Researcher: How does a small helical binder cover an exposed hydrophobic patch bordered by charged side chains? That is the problem at this site on a DUF7793 domain-containing protein from Flavobacteriaceae.

The target sequence is: MVSIENNYAFYKLDGRILYIRYHIGIVITLNAAVKIVADRIRLQDGVSYPALCDIRGVREVHKPARDYLALEGSVLLKAVAFIVENPMSEVLSMFYLKTTKPPVPTQSFQNQRDAERFLTDFL

The starting minibinder is: MKARIIELLKLTKGLFAEHFPGDPALVEEFDGLFDKAIAWAESQEDSDFSAPSLFNAEIAYNLFA

The predicted pose of the binder on its target:
């Protein structure tokens, strides 16, 4: 098990699933998104994983950051499961996913257990 | 802020259905998700919403409008 932390997120890799938990109250600017992806790729060391992304702490994502994460942010990912905090966040995130068509299987959940169940199909 | 967020969720629900007329299973799935979100939002206090909440609802609506 390997873990790192930067100003925006805590990352944990257990050899199967890459876990990312964003810090509470952050605003994800483009510069933040670039760092978030760079540290993730460095931790992965050339190996692709399914990722569980706990975005419940995120206060806002700027549009350029959202676009960056949707395209460049999929590098070395087999699938993505987002953890969101309420039904409004769930429908809005699923709406964005349907309209932006992410390059890998991607879905939102309100709890970690359902997210992990989804990701198990992509190990 | 609450009233506007709920209004946007309802408008987006209607526009989503219009955008995908040939996929009734998808529309039914998202109708359920929108209804769940609207019911949740109606159960909250106005002070539970923030500017990012309203901004996200506006972005979703504007993608179809």
């Amino acid at each position: 098990m390997v873990s790192i932390e930067n100003n925006y997120a805590f990352y944990k890799l257990d050899g199967r699933i890459l876990y990312i938990r964003y810090h509470i109250g952050i605003v994800i600017t483009l510069n933040a998104a670039v760092k978030i992806v760079a540290d993730r790729i460095r931790l992965q060391d050339g190996v692709s994983y399914p990722a569980l992304c706990d975005i419940r702490g995120v206060r806002e994502v700027h549009k350029p950051a959202r676009d960056y994460l949707a395209l460049e942010g999929s590098v070395l990912l087999k699938a993505v499961a987002f953890i969101v905090e309420n039904p409004m966040s769930e429908v809005l995130s699923m709406f964005y996913l349907k309209t932006t068509k992410p390059p890998v299987p991607t879905q939102s959940f309100q709890n970690q257990r359902d997210a992990e169940r989804f990701l198990t199909d992509f190990l | 802020m609450k009233a506007r967020i709920i209004e946007l969720l309802k408008l987006t629900k209607g526009l989503f259905a219009e955008h995908f007329p040939g996929d009734p299973a998808l529309v039914e799935e998202f109708d359920g998700l929108f209804d769940k979100a609207i019911a949740w939002a109606e159960s909250q206090e106005d002070s539970d919403f923030s500017a990012p909440s309203l901004f996200n609802a506006e972005i979703a609506y504007n993608l179809f409008a």

Modeller: The binder's three helices lie against target Pro87, Met88, Val91, Met94 and Phe95, with target Glu60, Glu90 and Lys98 nearby. Every structure and outcome here is computed rather than measured.

Researcher: What does F30M+L63E do in the first round?

Modeller: The pair is favored by the calculation and becomes the parent sequence, the basis for further substitutions. Binder Met30 rests against target Met94 and Phe95 as phenylalanine did, and Glu63 keeps leucine's contact with Phe95. Elsewhere, binder Phe16 reaches target Lys98, Phe20 shifts to target Thr99, and Phe55 meets target Glu60. Flexible methionine may fit more easily, but neither substitution can be credited alone.

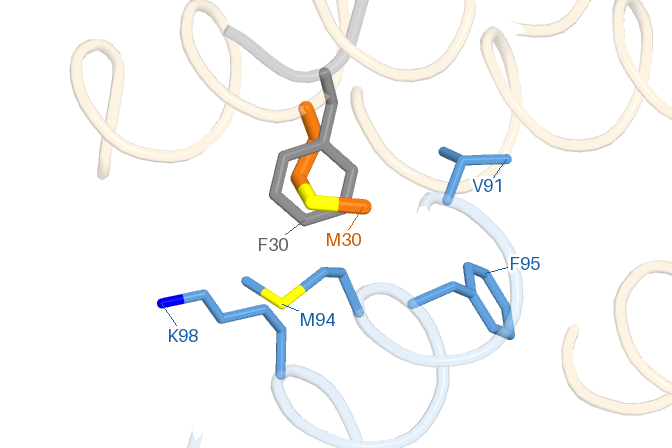
F30M, with the old side chain gray, the new one orange, and target Val91, Met94, Phe95 and Lys98 blue. Only one of the repeated predictions is pictured each time, with dashes for its possible hydrogen bonds; only those that persist from model to model count as bonds in the text.

Researcher: What about P52S, in the third helix?

Modeller: Predicted stability is about the same, so the parent sequence stays. Proline only grazes target Arg59, and serine finds no lasting partner. Binder Phe55 also leaves target Glu60, at no apparent cost.

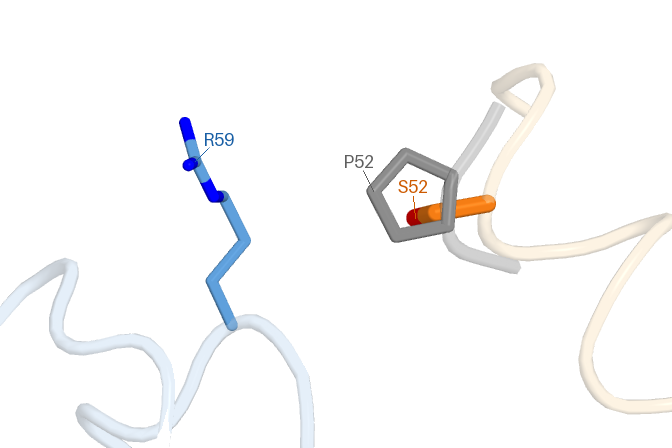
P52S beside target Arg59.

Researcher: And A37R, in the second helix?

Modeller: It is strongly disfavored by the calculation and is dropped. Binder Ala37 nestles against target Pro87, Met88 and Val91, whereas the variant cannot be placed reliably. A long, charged side chain probably has no room there.

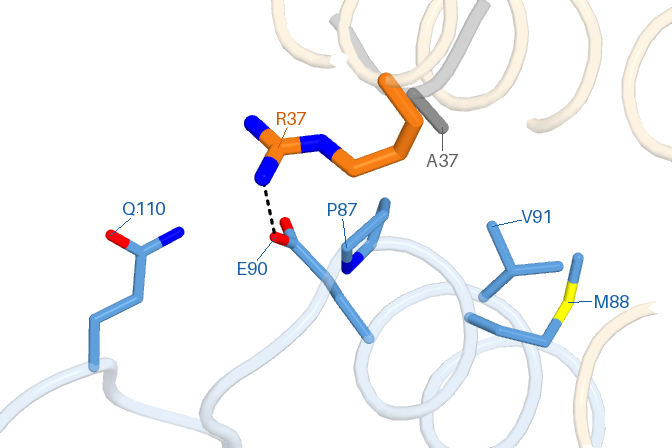
A37R with target Pro87, Met88, Glu90 and Val91.

Researcher: How does F34L fare, on the same helix?

Modeller: It is predicted to destabilize the complex greatly, and is not kept. Binder Phe34 lies against target Val91; with leucine, no dependable arrangement emerges. Both are hydrophobic, so the ring's reach or shape may matter.

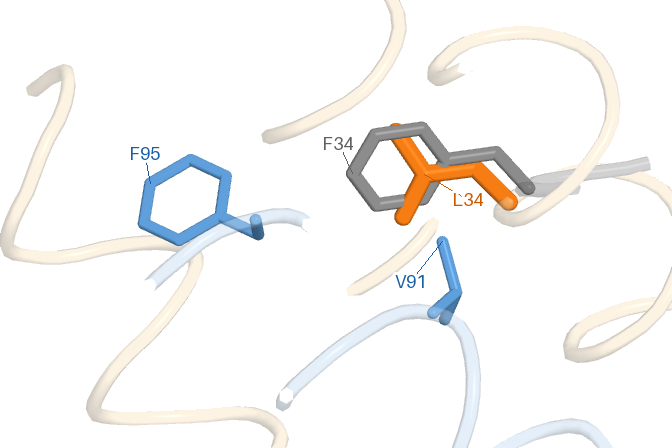
F34L, laid onto the earlier design's pose, with target Val91 and Phe95.

Researcher: What happens with N56Q, in the third helix?

Modeller: The calculation disfavors it, so Asn56 remains. Asparagine brushes target Arg66 and Leu92, while the longer glutamine meets target Val84 and Glu85, hydrogen bonding to the latter's backbone. Binder Glu63 gains a salt bridge to Arg66, but binder Ile5 and Ala37 lose target Met88, and Phe55 loses target Glu60. The new polar contacts seem to come at the expense of packing.

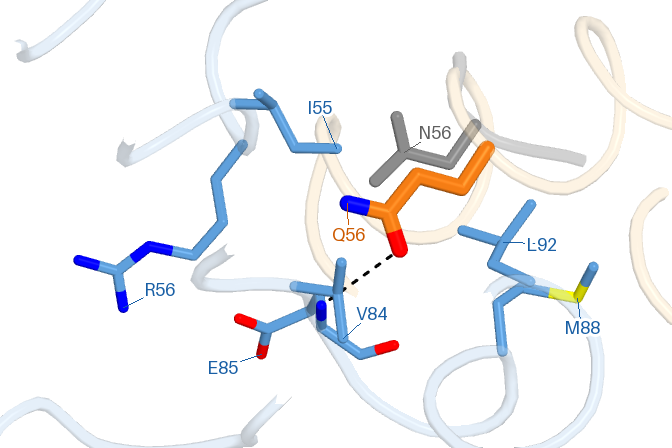
N56Q, with the old binder laid onto the new pose, near target Val84, Glu85, Met88 and Leu92.

Researcher: And L9K+A60G, in the first and third helices?

Modeller: This pair is heavily disfavored by the calculation and is discarded. In the parent sequence, Leu9 touches target Met88 and Ala60 touches target Phe95; the variant has no trustworthy placement. Lysine may bury a charge and glycine may loosen the helix, but their effects cannot be separated.

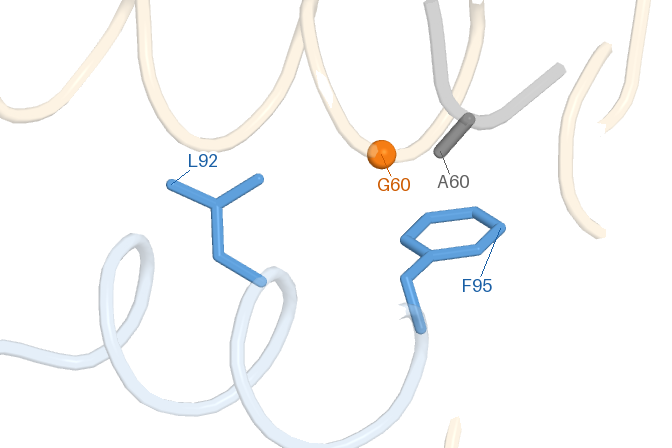
A60G with target Leu92 and Phe95.

Researcher: What does the round with L33Y+S47D give?

Modeller: Little predicted change, and the parent sequence stands. In the second helix, Tyr33 retains leucine's contacts with target Glu90, Val91 and Met94, adding a hydrogen bond to target Gln107. Binder loop position 47 stays clear of the target. Binder Glu29 gains a salt bridge to target Lys98 while Ala37 loses target Met88, so gains and losses may cancel.

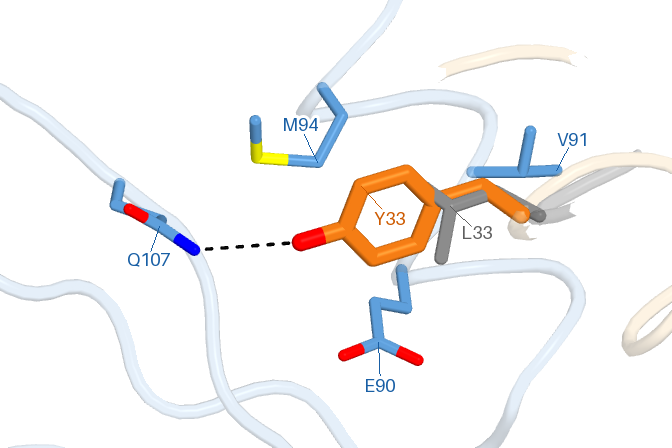
L33Y with target Glu90, Val91, Met94 and Gln107.

Researcher: How about F34Y+S53T?

Modeller: The calculation has no clear preference, and neither is adopted. Binder Tyr34 sits against target Val91 like phenylalanine, consistent with an aromatic ring suiting this position. In the third helix, Thr53 presses on target Met88, which serine only skims, but binder Phe16 and Phe64 lose target Lys98 and Thr99, respectively.

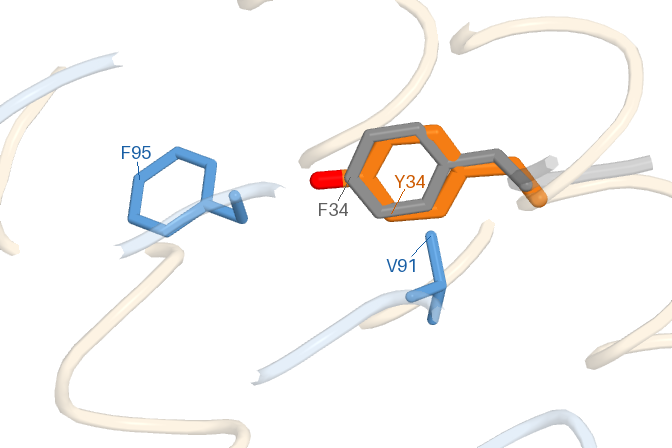
F34Y with target Val91 and Phe95.

Researcher: And K36R+A37G?

Modeller: Predicted stability hardly moves, leaving the parent sequence in place. Binder Arg36 lacks lysine's salt bridge to target Glu90, and Gly37 only skims the residues alanine fits against, while binder Leu9 gains target Leu92. In this pairing at least, position 37 appears to tolerate shrinking.

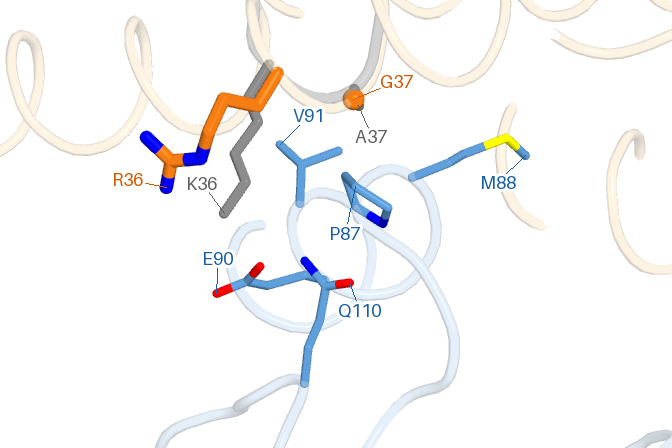
K36R+A37G with target Pro87, Met88, Glu90 and Val91.

Researcher: What does F34R do?

Modeller: It is predicted to destabilize the complex, so Phe34 stays. Arginine scarcely reaches target Val91, and a new salt bridge from binder Glu63 to target Arg66 does not compensate. It costs less than leucine, suggesting that length counts here as well as hydrophobicity.

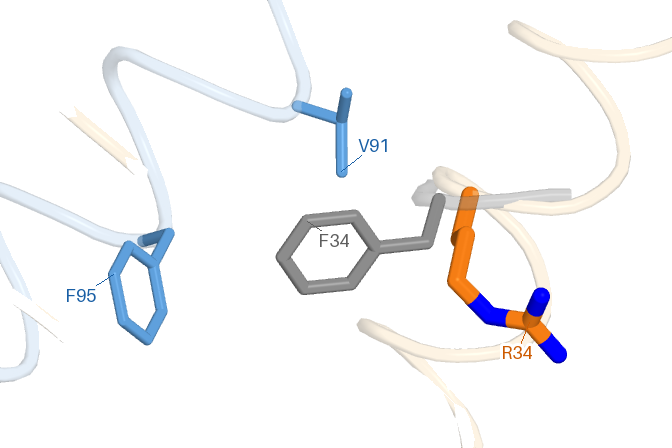
F34R with target Val91 and Phe95.

Researcher: What about P52S+F55K, both in the third helix?

Modeller: Together they are predicted to stabilize the complex, and both enter the parent sequence. Binder Lys55 keeps phenylalanine's contact with target Glu60 and adds a salt bridge, while Ser52 now hydrogen bonds to target Arg59. P52S alone is neutral, which points to lysine's complementary charge, although serine may help in its company.

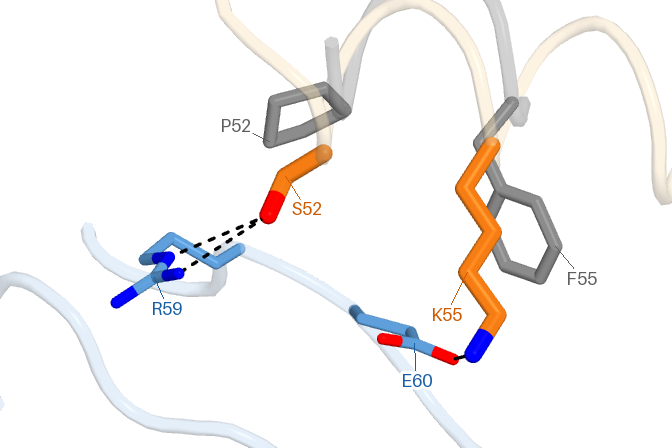
P52S+F55K with target Arg59 and Glu60.

Researcher: And P21A+L26D?

Modeller: The calculation favors this pair, which is carried forward. Leu26, in the binder's second helix, simply leans on target Lys98; aspartate keeps that contact and forms a salt bridge. That is a plausible reason, though binder loop position 21, away from the target before and after, could contribute indirectly.

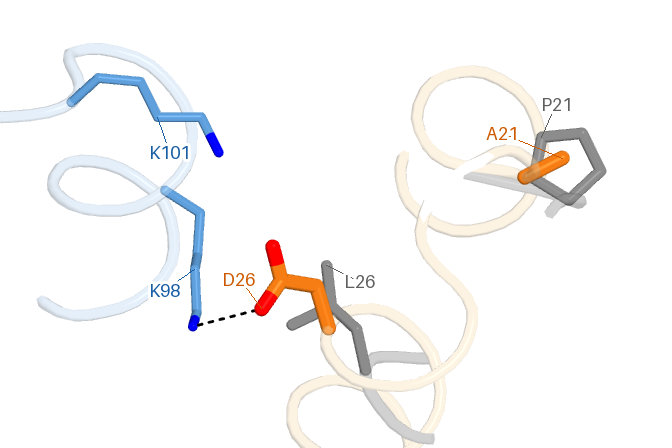
P21A+L26D with target Lys98 and Lys101.

Researcher: How does K36R+K55W compare?

Modeller: It is disfavored by the calculation, so both lysines stay. Binder Arg36 only brushes target Pro87 and Glu90, and Trp55 makes no consistent contact. Losing the salt bridges to target Glu90 and Glu60 is the likely cost. K36R also appears in a neutral pair, which casts more suspicion on tryptophan without isolating it.

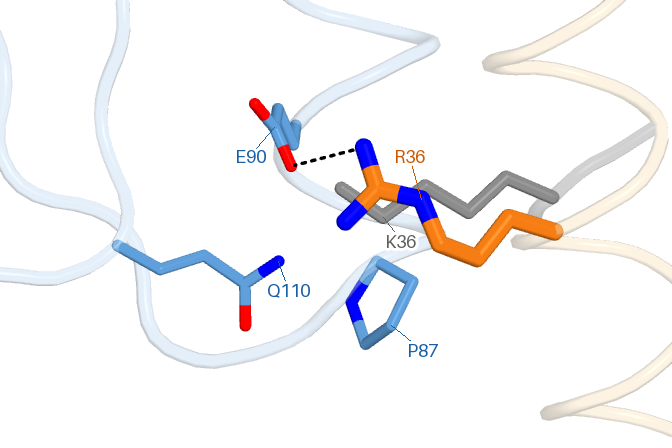
K36R with target Pro87, Glu90 and Gln110.

Researcher: What about F16L, in the first helix?

Modeller: It is roughly neutral in the calculation and is not retained. Leucine keeps target Phe95 but loses target Lys98. Binder His19 and Phe20 gain contact with Phe95 as binder Ala60 loses it, so neighbours may make up for the smaller side chain.

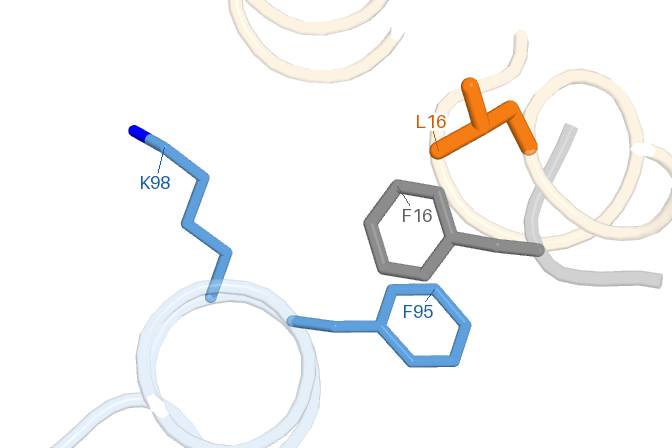
F16L with target Phe95 and Lys98.

Researcher: And F64L, near the binder's C terminus?

Modeller: Leucine is predicted to stabilize the complex and joins the parent sequence. It stays against target Phe95 while giving up phenylalanine's contact with target Thr99. The contacts do not explain the gain.

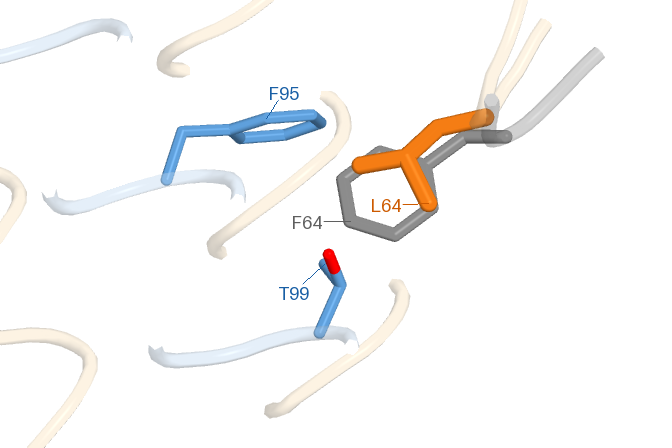
F64L with target Phe95 and Thr99.

Researcher: What comes of I59L+A60W, in the third helix?

Modeller: The calculation disfavors the pair, and it is set aside. Binder position 59 trades faint contacts with target Arg66 and Tyr96 for one with target Val61. Binder Trp60 spreads across target Arg66, Leu92, Phe95 and Tyr96, but the hydrogen bond from alanine's backbone to Tyr96 disappears. The bulky ring may hold the helix away, though either substitution could be responsible.

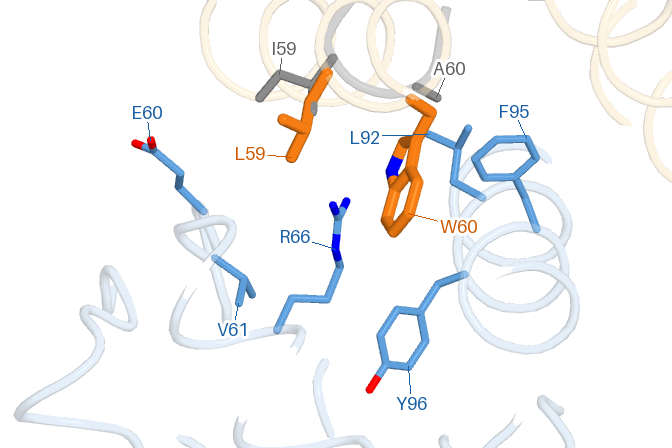
I59L+A60W with target Val61, Arg66, Leu92, Phe95 and Tyr96.

Researcher: And I59D?

Modeller: It is favored by the calculation and is kept. Isoleucine grazes target Arg66 and Tyr96, and aspartate grazes only Tyr96, so direct contacts offer no explanation. A charged side chain may simply suit a position with so little packing against the target.

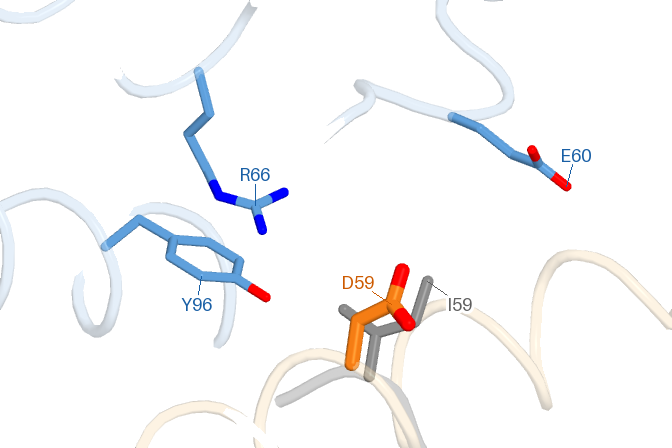
I59D with target Glu60, Arg66 and Tyr96.

Researcher: Which design ranks highest overall?

Modeller: The one carrying P21A+L26D+F30M+P52S+F55K+I59D+L63E+F64L, which the calculation strongly favors over the start.

Its sequence is: MKARIIELLKLTKGLFAEHFAGDPADVEEMDGLFDKAIAWAESQEDSDFSASSLKNAEDAYNELA

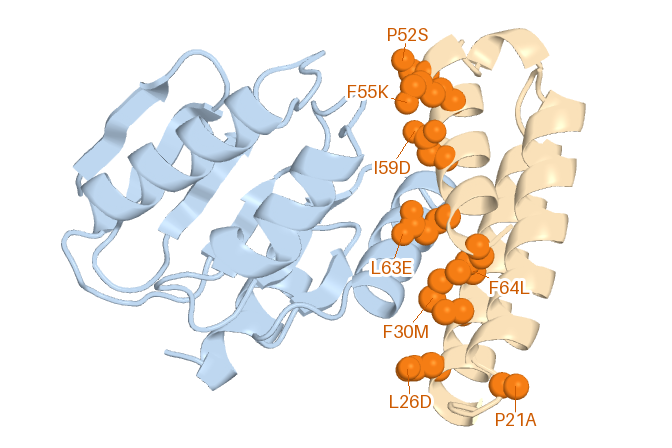
The whole final complex, with the target pale blue, the binder pale orange and side chains that differ from the start as orange spheres.

Researcher: What does this target want from a binder?

Modeller: The predictions favor a hydrophobic centre, with binder Phe16, Met30, Leu33, Phe34, Trp40 and Leu64 covering the patch from target Pro87 to Phe95. Position 34 does best with an aromatic ring and position 37 with a small side chain, while 16 and 33 allow some variation. Around the edge, they favor complementary charges: binder Asp26 at target Lys98, and binder Lys55 at target Glu60. Acidic residues also suit binder positions 59 and 63, with Glu63 pairing with target Lys63.

They argue against arginine at binder position 37 and leucine or arginine at 34. On the weaker evidence of paired substitutions, they also favor leaving binder Leu9, Lys55 and Ala60 in place. Extra contacts are no predicted benefit in themselves when they displace existing ones.